Fitting an Antibody to a Xanthomonadales Transcriptional Regulator

This site posed a problem of mixed chemistry: its short helices and loops set greasy side chains among acids and bases, so a binder had to cover the former without stranding the latter. The target was a transcriptional regulator from Xanthomonadales, and the binder an antibody Fv. All structures and binding outcomes here came from computation, and none from an experiment.

The target sequence: MTNKDSLKKAISLAGGQRRLAAALGIKQPSISEWLKRGQVPVERVARVTQITGMTREELRPDIFGLGEPMDRKRGKAA

The starting antibody: VH: QVQLQESGPGLVAPSQSLSITCTVSGFSLSASHANWVRQPPGKGLEWLGMIAPDGFEYYNSALKSRLSISKDNSKSQVFLKMNSLHTDDTARYYCARQYSSTMDYWGQGTTLTVSS VL: DIVLTQSPASLSASVGETVTITCRASGNIFLNLAWYQQKQGKSPQLLVYYASKLADGVPSRFSGSGSGTQYSLKINSLQPEDFGSYYCQHTYSFPFTFGGGTKLEIK

Modelled complex:
């Protein structure tokens, strides 16, 4: 799954671009910029995991390709 | 330990409404999505919908007009309501926790029979 | 909606054999595929997530593979406790549809 495909999934799971932006406390044009870049910004990954239920590996496979079992061993996101 | 348990009415007449409660422990509904899935006797699994940590609701489009999902984070409860029941709605109803977009913990399920 | 076509619908195999169950999606799901095992009278249990990652506690004789629209669950050295039904599910977009299931019977 590409970074752009992961971003499209995140938008879908959040209920649309406007809903994702509102959940993050940012303006919708920021989501449009993410789409042009084809990725979720690394500094936003932790919040997007909380909103969508996606893992860091799903959101940025280029950075976190190994995945983490977040529900068994740790109480926080990176 | 993560646990989910469904409770519901068991037997309901057609055209009435269903209410099922899922009580969870070992995780927080303010941090995790919860899903509803049903399984008619002898048949496969059907995803019904889910509720996000912030309370946003997602539904199977085929059933959306009849479904309502809600929750109370402080009571660790998720609720499924379905209106205008048909005999086709006879099934075992499950709630499940979401991890990595999949359902890693399931309740034991509760059986609903819709019979006239 | 993305439709998952699961095959075979049923199969029988002997203990010690290797079996493969397939799941074909009507559109690209980008590895967003899970496999569940359901023993008769029990709740489903997660076996595989993200196409190939084993859930905690799942024996290594289970493996998932695939990409795009074609996915497989392989069970090596079949054991008596592996009998039951298997379901694939995608979680790429709504609705999170399941495949029709595969009933595995052990001879």
């Amino acid at each position: 799954m590409t970074n752009k495909d992961s971003l499209k999934k995140a938008i879908s799971l959040a209920g649309g671009q406007r809903r994702l932006a509102a959940a993050l406390g940012i303006k919708q044009p920021s989501i449009s910029e993410w789409l042009k870049r084809g990725q979720v910004p690394v500094e936003r990954v932790a919040r997007v995991t909380q909103i969508t239920g996606m893992t860091r590996e799903e959101l940025r496979p280029d950075i976190f390709g190994l995945g983490e079992p977040m529900d068994r061993k740790r109480g926080k996101a990176a | 330990q993560v646990q989910l348990q469904e409770s519901g009415p068991g037997l309901v007449a057609p055209s009435q409404s269903l209410s099922i409660t899922c009580t969870v422990s070992g995780f927080s509904l303010s941090a995790s999505h919860a899903n509803w899935v049903r399984q008619p006797p002898g048949k496969g699994l059907e995803w019904l919908g889910m509720i996000a940590p912030d309370g946003f609701e997602y539904y199977n489009s085929a059933l959306k007009s009849r479904l309502s999902i809600s929750k109370d984070n402080s009571k660790s409860q998720v609720f499924l309501k379905m209106n205008s029941l048909h005999t086709d709605d006879t099934a075992r109803y499950y709630c499940a926790r979401q991890y990595s977009s999949t359902m890693d913990y399931w309740g034991q399920g509760t059986t609903l029979t819709v019979s006239s | 909606d993305i439709v998952l076509t699961q095959s075979p619908a049923s199969l029988s195999a002997s203990v010690g054999e290797t079996v493969t169950i397939t799941c074909r999606a009507s559109g690209n799901i980008f590895l967003n595929l899970a496999w569940y095992q359901q023993k008769q009278g029990k709740s489903p249990q997660l076996l595989v997530y993200y196409a190939s990652k084993l859930a905690d506690g799942v024996p290594s004789r289970f493996s998932g593979s695939g990409s795009g629209t074609q996915y497989s669950l392989k069970i090596n050295s079949l054991q008596p406790e592996d009998f039951g039904s298997y379901y694939c599910q995608h979680t790429y977009s709504f609705p999170f549809t399941f495949g029709g299931g595969t009933k595995l019977e052990i001879k």

H: and L: mark the antibody's heavy and light chains, each numbered sequentially, and unprefixed residues belong to the target. The starting design served as the initial running best.

For the H:His33→Asn/L:Phe30→Ser variant, predicted binding was far worse. In CDR-H1, H:His33 had rested on Thr52 and Gly53, while L:Phe30 in CDR-L1 lay against Asp5. With both rings gone, no reliable pose emerged to show which mattered.

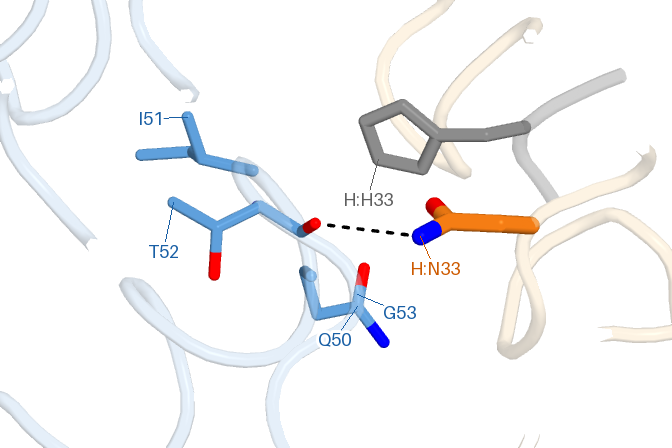
H:His33→Asn near the target's Thr52 and Gly53, with the old side chain gray, the new one orange and target residues blue. Here and below, any dashes link polar atoms that lie close in one sampled model; the text goes by what most predictions agree on, which may be fewer bonds.

With H:Phe56→Leu/H:Tyr58→Val, the modelled binder held the target about as firmly. Position 56 went from packing against Arg19 to grazing it, and position 58 lost a faint touch on Leu13. Neither CDR-H2 ring seemed essential in this pose, and the running best stayed.

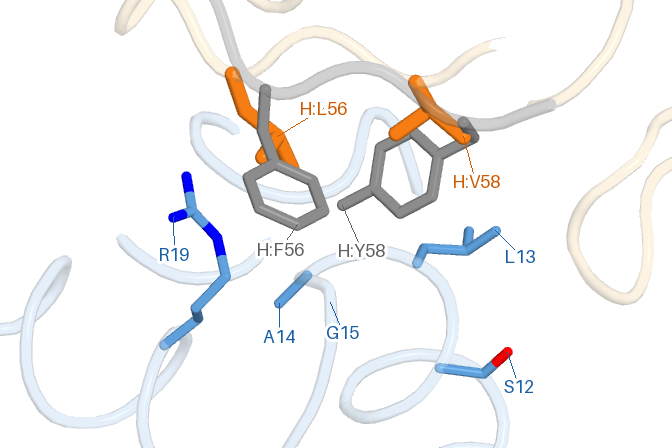
H:Phe56→Leu/H:Tyr58→Val beside the target's Leu13 and Arg19.

Relative to the running best, H:Met50→Phe/H:Tyr99→Trp was predicted to bind worse. H:Met50 had no stable contact, but H:Tyr99 in CDR-H3 had nestled against Thr55, Pro69, Met70 and Asp71, hydrogen-bonding to the Met70 backbone. Tryptophan is bulkier and lacks tyrosine's hydroxyl, though no dependable pose confirmed this explanation.

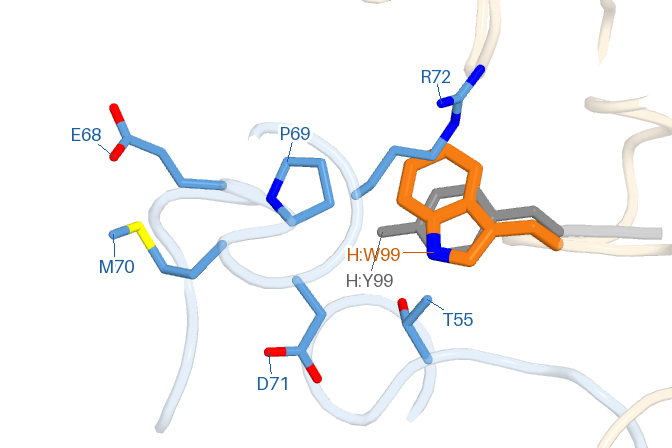
H:Tyr99→Trp among the target's Thr55, Pro69, Met70 and Asp71.

Had H:Phe56→Leu/H:Ser100→Pro been adopted, the target would be expected to be held about equally tightly. The leucine only brushed Arg19, Ala23 and Ile51. Proline traded serine's hydrogen bond to Glu58 for packing on Thr55, which H:Tyr99 gave up, and H:Ser101 lost its bond to Lys9. New packing may have offset the polar losses.

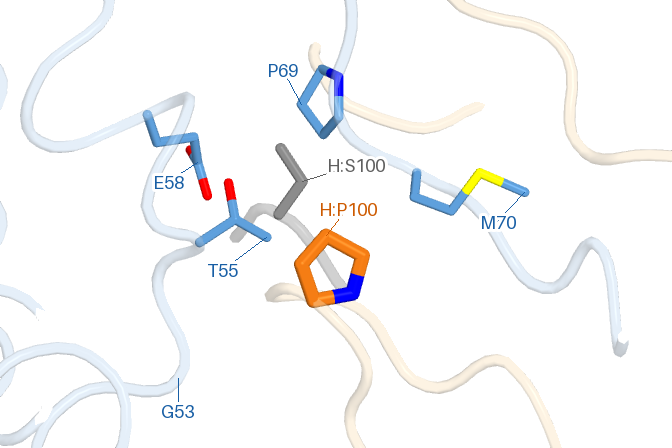
H:Ser100→Pro near the target's Thr55 and Glu58.

The sequence containing L:Asn32→Asp/L:Phe94→Leu was predicted to bind far more loosely. L:Asn32 had packed against and hydrogen-bonded to Lys9, and L:Phe94 in CDR-L3 had covered Leu13. An acid might suit lysine, but Glu58 was also nearby, and leucine offered less surface. The model found no convincing placement, leaving both explanations open.

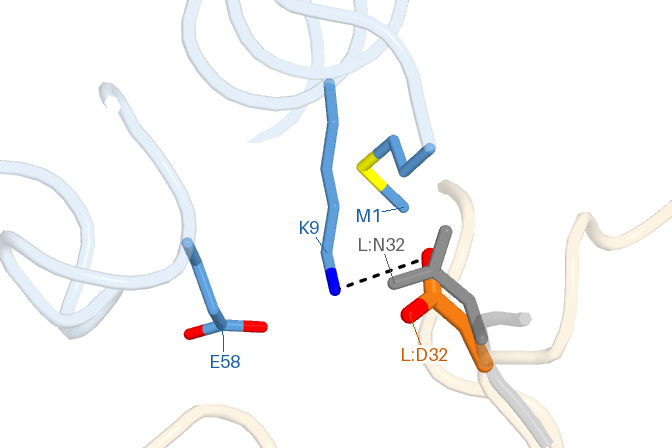
L:Asn32→Asp near the target's Lys9 and Glu58.

The H:Asp104→Ser/L:Tyr50→Trp variant was expected to bind about as well as the running best. Serine removed a negative charge close to Asp71. In CDR-L2, tryptophan exchanged tyrosine's packing on Met1 for packing and a hydrogen bond with Glu58. This sensible chemistry brought no net gain, and neither mutation was kept.

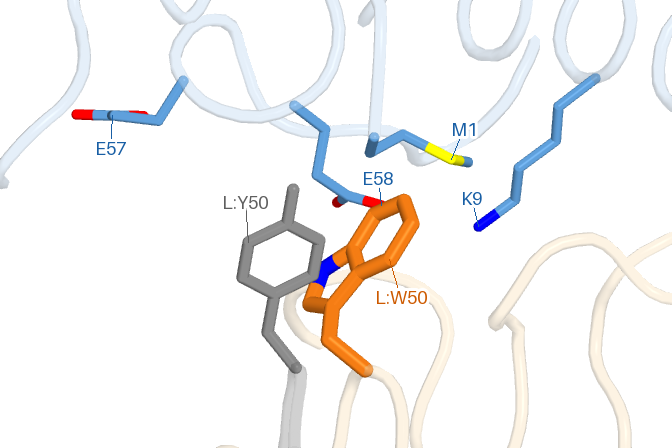
L:Tyr50→Trp near the target's Met1 and Glu58.

For H:Ser101→Pro/L:Tyr92→Glu, the computed interface was far weaker. Both original residues had engaged Lys9, serine through a hydrogen bond and tyrosine through packing. Proline has no hydroxyl and glutamate no flat face, which may explain why no credible complex formed.

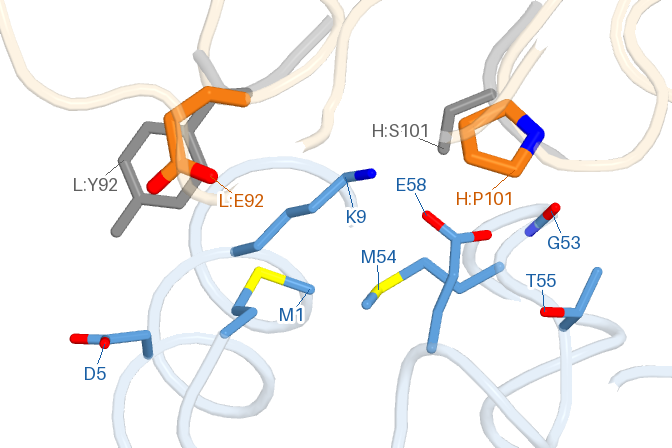
H:Ser101→Pro/L:Tyr92→Glu, laid onto the earlier pose, near the target's Lys9 and Glu58.

With H:His33→Asn/H:Tyr58→Phe, the binder was predicted to hold the target more firmly. Asparagine only skimmed Thr52 and Gly53, where histidine had packed. Phenylalanine turned a glancing contact with Leu13 into packing on Leu13 and Ala14, and H:Asp54 settled against Ile51. Shedding the hydroxyl plausibly suited this nonpolar patch, though neither mutation was tested alone. The pair became the running best.

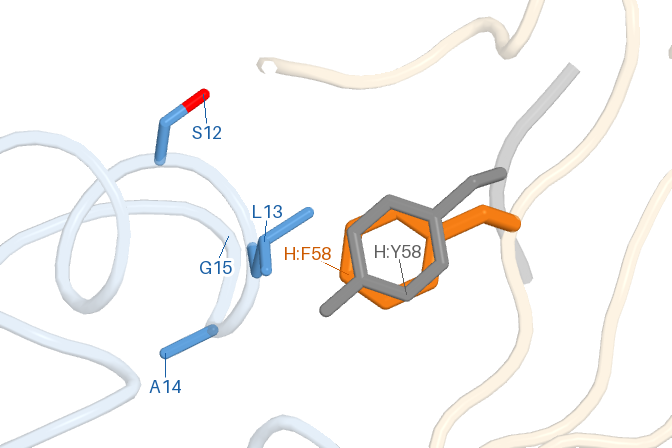
H:Tyr58→Phe beside the target's Leu13 and Ala14.

Against that running best, H:Asn33→Tyr/H:Ser101→Lys was computed to bind far worse. H:Asn33 had sat lightly by Thr52 and Gly53, and H:Ser101 had hydrogen-bonded to both Lys9 and Glu58. The larger replacements may have crowded the site, with lysine also repelling Lys9, but the pose was too uncertain to tell.

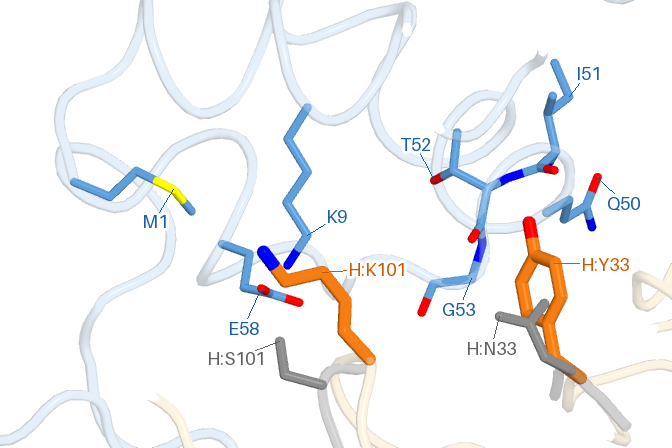
H:Asn33→Tyr/H:Ser101→Lys, laid onto the earlier pose, near the target's Lys9, Gly53 and Glu58.

Adopting L:Phe30→Ser/L:Asp56→Glu meant, by prediction, that the target was held far more tightly. The old residues had only grazed Asp5 and Arg72, respectively, and the new ones made no lasting contact, so local contacts did not explain the gain. The antibody took a different pose, and this became the running best. It carried both H:His33→Asn and L:Phe30→Ser, which had fared badly together in the starting background, so context evidently mattered.

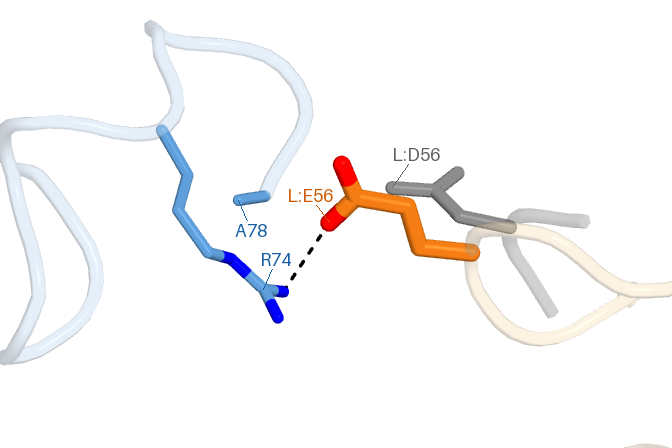
L:Asp56→Glu, with the old binder laid onto the new pose, near the target's Arg74 and Ala78.

The sequence containing H:Phe56→Tyr/L:Leu31→Asn bound far more loosely in the model. In the new pose H:Phe56 had packed against Gln50, while L:Leu31 had no regular partner. An added hydroxyl may have fitted poorly there, but the variant yielded no trustworthy structure.

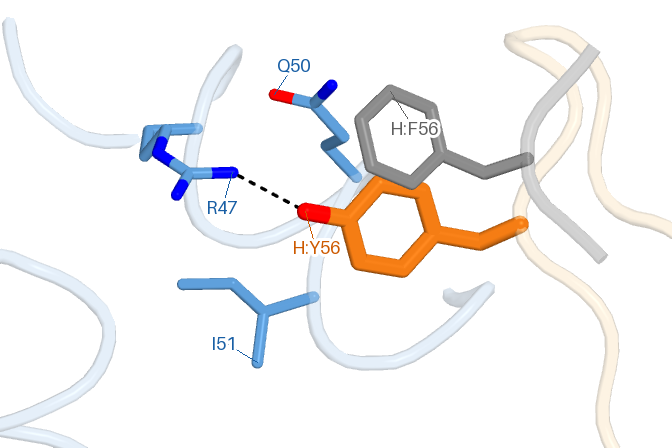
H:Phe56→Tyr near the target's Arg47, Gln50 and Ile51.

The H:Tyr99→Lys/L:Tyr92→Phe variant was expected to bind far less tightly than the running best. Position 99 swapped a slight touch on Pro69 for one on Gly53. L:Phe92 kept tyrosine's packing on Lys9 and its backbone hydrogen bond to Ser12, but no longer packed against Ser12. The pose slid: H:Pro53 replaced H:Phe56 on Gln50, and both H:Asn33 and H:Met50 let go of Gly53, suggesting that the damage spread beyond the mutated sites.

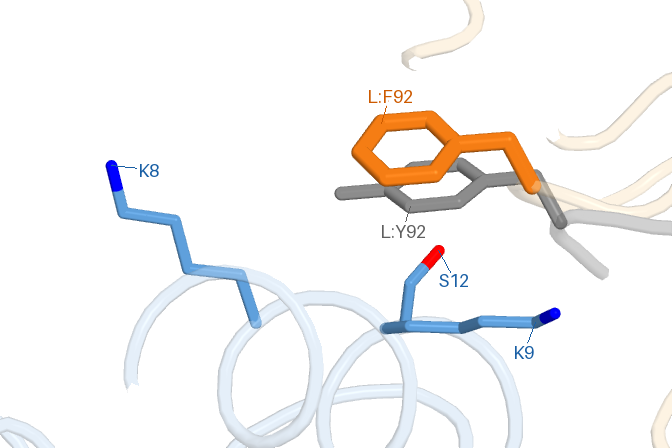
L:Tyr92→Phe beside the target's Lys8, Lys9 and Ser12.

For H:Phe56→Tyr/H:Tyr99→Lys, predicted binding was far worse. The original rings had met Gln50 and, faintly, Pro69, and the variant could not be placed with confidence. Each mutation had already appeared in a variant predicted to be weaker, so either could have been responsible.

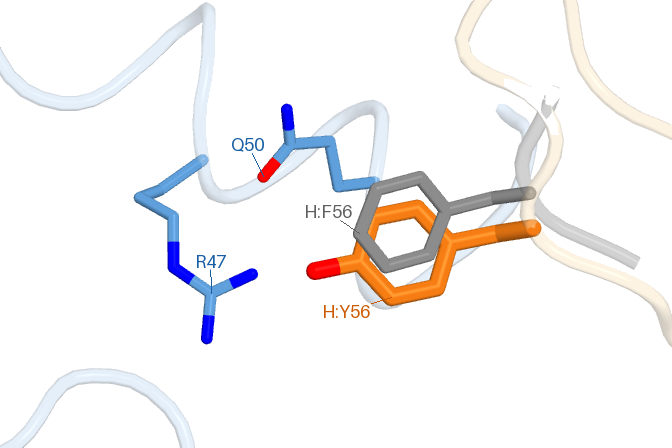
H:Phe56→Tyr, laid onto the earlier pose, near the target's Arg47 and Gln50.

With L:Tyr92→Phe/L:Ser93→Asn, the modelled binder held the target less firmly. Position 92 retained its contacts with Lys9 and Ser12, and asparagine packed on Ser12 where serine had brushed Ser12 and Leu13. However, the pose shifted and L:Phe94 came off Thr52, perhaps costing more than the local gain was worth.

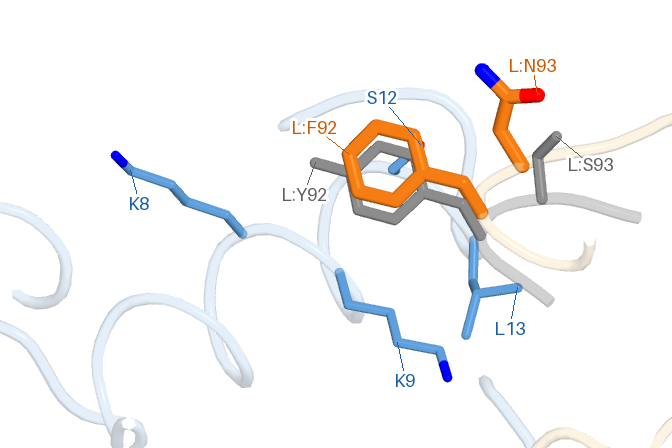
L:Tyr92→Phe/L:Ser93→Asn beside the target's Lys9, Ser12 and Leu13.

Relative to the running best, H:Phe56→Tyr/L:Ser93→Asn was predicted to bind far worse. No secure pose replaced the one with H:Phe56 on Gln50 and L:Ser93 near Ser12 and Leu13. Tyrosine at H:56 had now fared badly with three different partners, making it a likely, though unisolated, culprit.

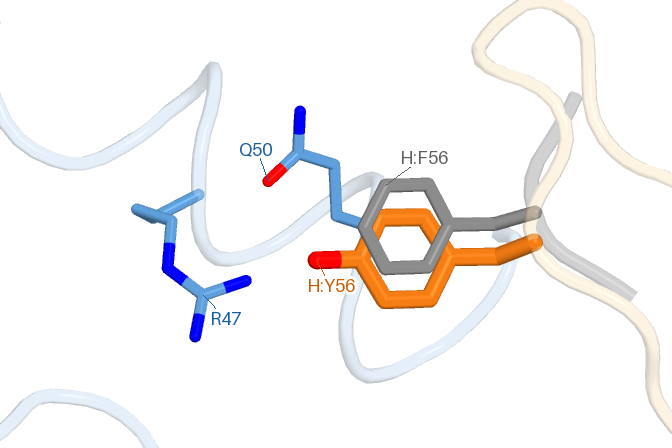
H:Phe56→Tyr, laid onto the earlier pose, near the target's Arg47 and Gln50.

Had H:Ser100→Gly/L:Tyr92→Phe been adopted, the predicted hold would have been far weaker. H:Ser100 had just reached Glu58, and L:Tyr92 had lain on Lys9 and Ser12. Glycine may have loosened CDR-H3, or the tyrosine hydroxyl may have mattered, but the unresolved pose could not distinguish these possibilities.

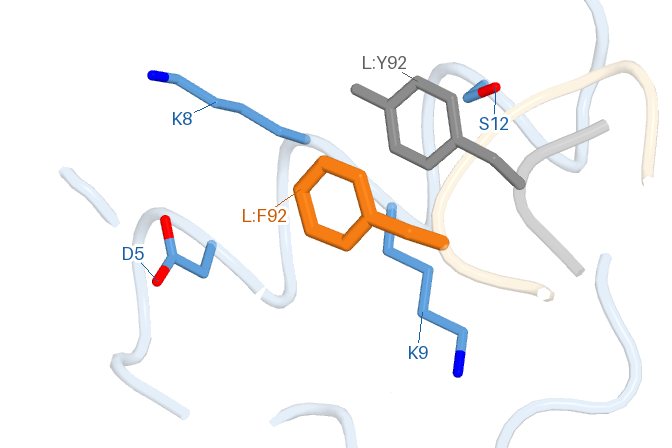
L:Tyr92→Phe near the target's Lys9 and Ser12.

The sequence containing H:Asp54→Asn/H:Ser100→Asp was computed to bind far more loosely, with no reliable pose. H:Asp54 had hydrogen-bonded to Gln50, which a neutral amide might do less well. Aspartate at H:100 would bring negative charge toward Glu58, a plausible source of repulsion.

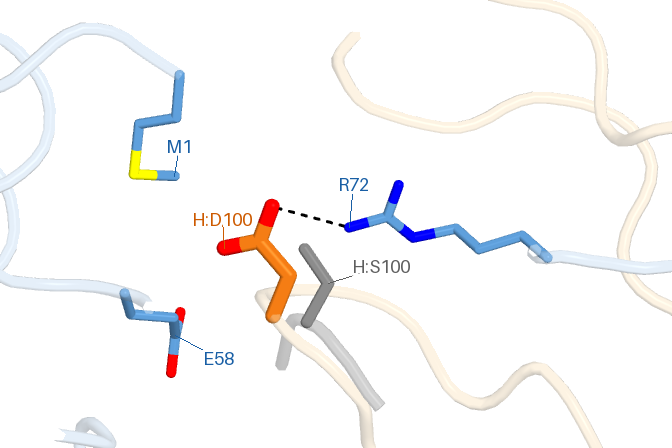
H:Ser100→Asp near the target's Met1, Glu58 and Arg72.

The H:Tyr99→Thr/L:Tyr50→Arg variant was expected to bind far less tightly than the running best. It removed one ring that had skimmed Pro69 and another that had packed on Met1. Lost aromatic surface was a possible cause, although no clear pose showed it.

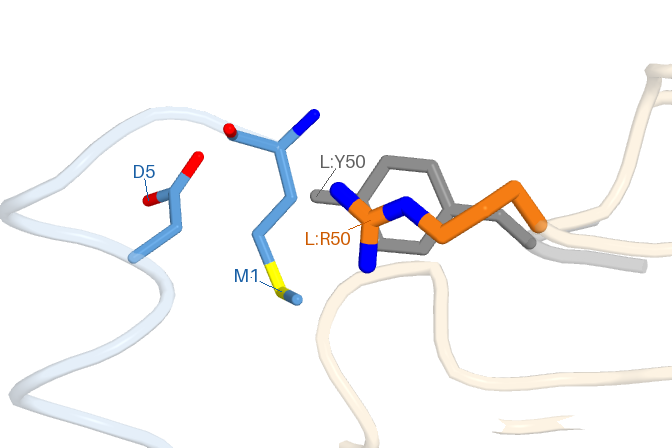
L:Tyr50→Arg, laid onto the earlier pose, near the target's Met1 and Asp5.

The overall best therefore carried H:His33→Asn/H:Tyr58→Phe/L:Phe30→Ser/L:Asp56→Glu. It was predicted to bind far better than the start, with moderate confidence in its interface.

Its sequence: VH: QVQLQESGPGLVAPSQSLSITCTVSGFSLSASNANWVRQPPGKGLEWLGMIAPDGFEFYNSALKSRLSISKDNSKSQVFLKMNSLHTDDTARYYCARQYSSTMDYWGQGTTLTVSS VL: DIVLTQSPASLSASVGETVTITCRASGNISLNLAWYQQKQGKSPQLLVYYASKLAEGVPSRFSGSGSGTQYSLKINSLQPEDFGSYYCQHTYSFPFTFGGGTKLEIK

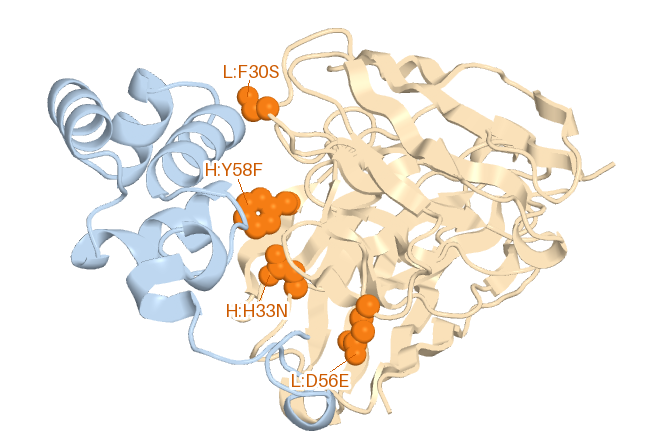
The whole final complex, with the target pale blue, the binder pale orange and side chains that differ from the start as orange spheres.

The predictions favored aromatic cover on the target's helices: L:Tyr92 on Lys9 and Ser12, L:Phe94 and L:Phe96 on Leu13, and H:Phe56 on Gln50. H:Phe58 lay across Ile51, Thr52 and Gly53, while L:Tyr50 covered Met1. Between these rings, they favored compact polar side chains, with H:Asn33 bonding to the Gly53 backbone, H:Asp54 to Gln50, L:Asn32 to Lys9, and H:Ser101 to both Lys9 and Glu58. H:Arg97 supplied a salt bridge to Asp71, and H:Met50 and H:Ala31 packed on Gly53 and Met70, respectively.

They disfavored variants with tyrosine at H:56, any tested replacement of H:Tyr99, L:Tyr92 or H:Ser101, or new acids beside Lys9 and Glu58. Since every mutation came in a pair, these were patterns rather than verdicts on single residues. The largest predicted gain came with a change of pose, from residues that made no steady contact, so peripheral positions also deserved attention.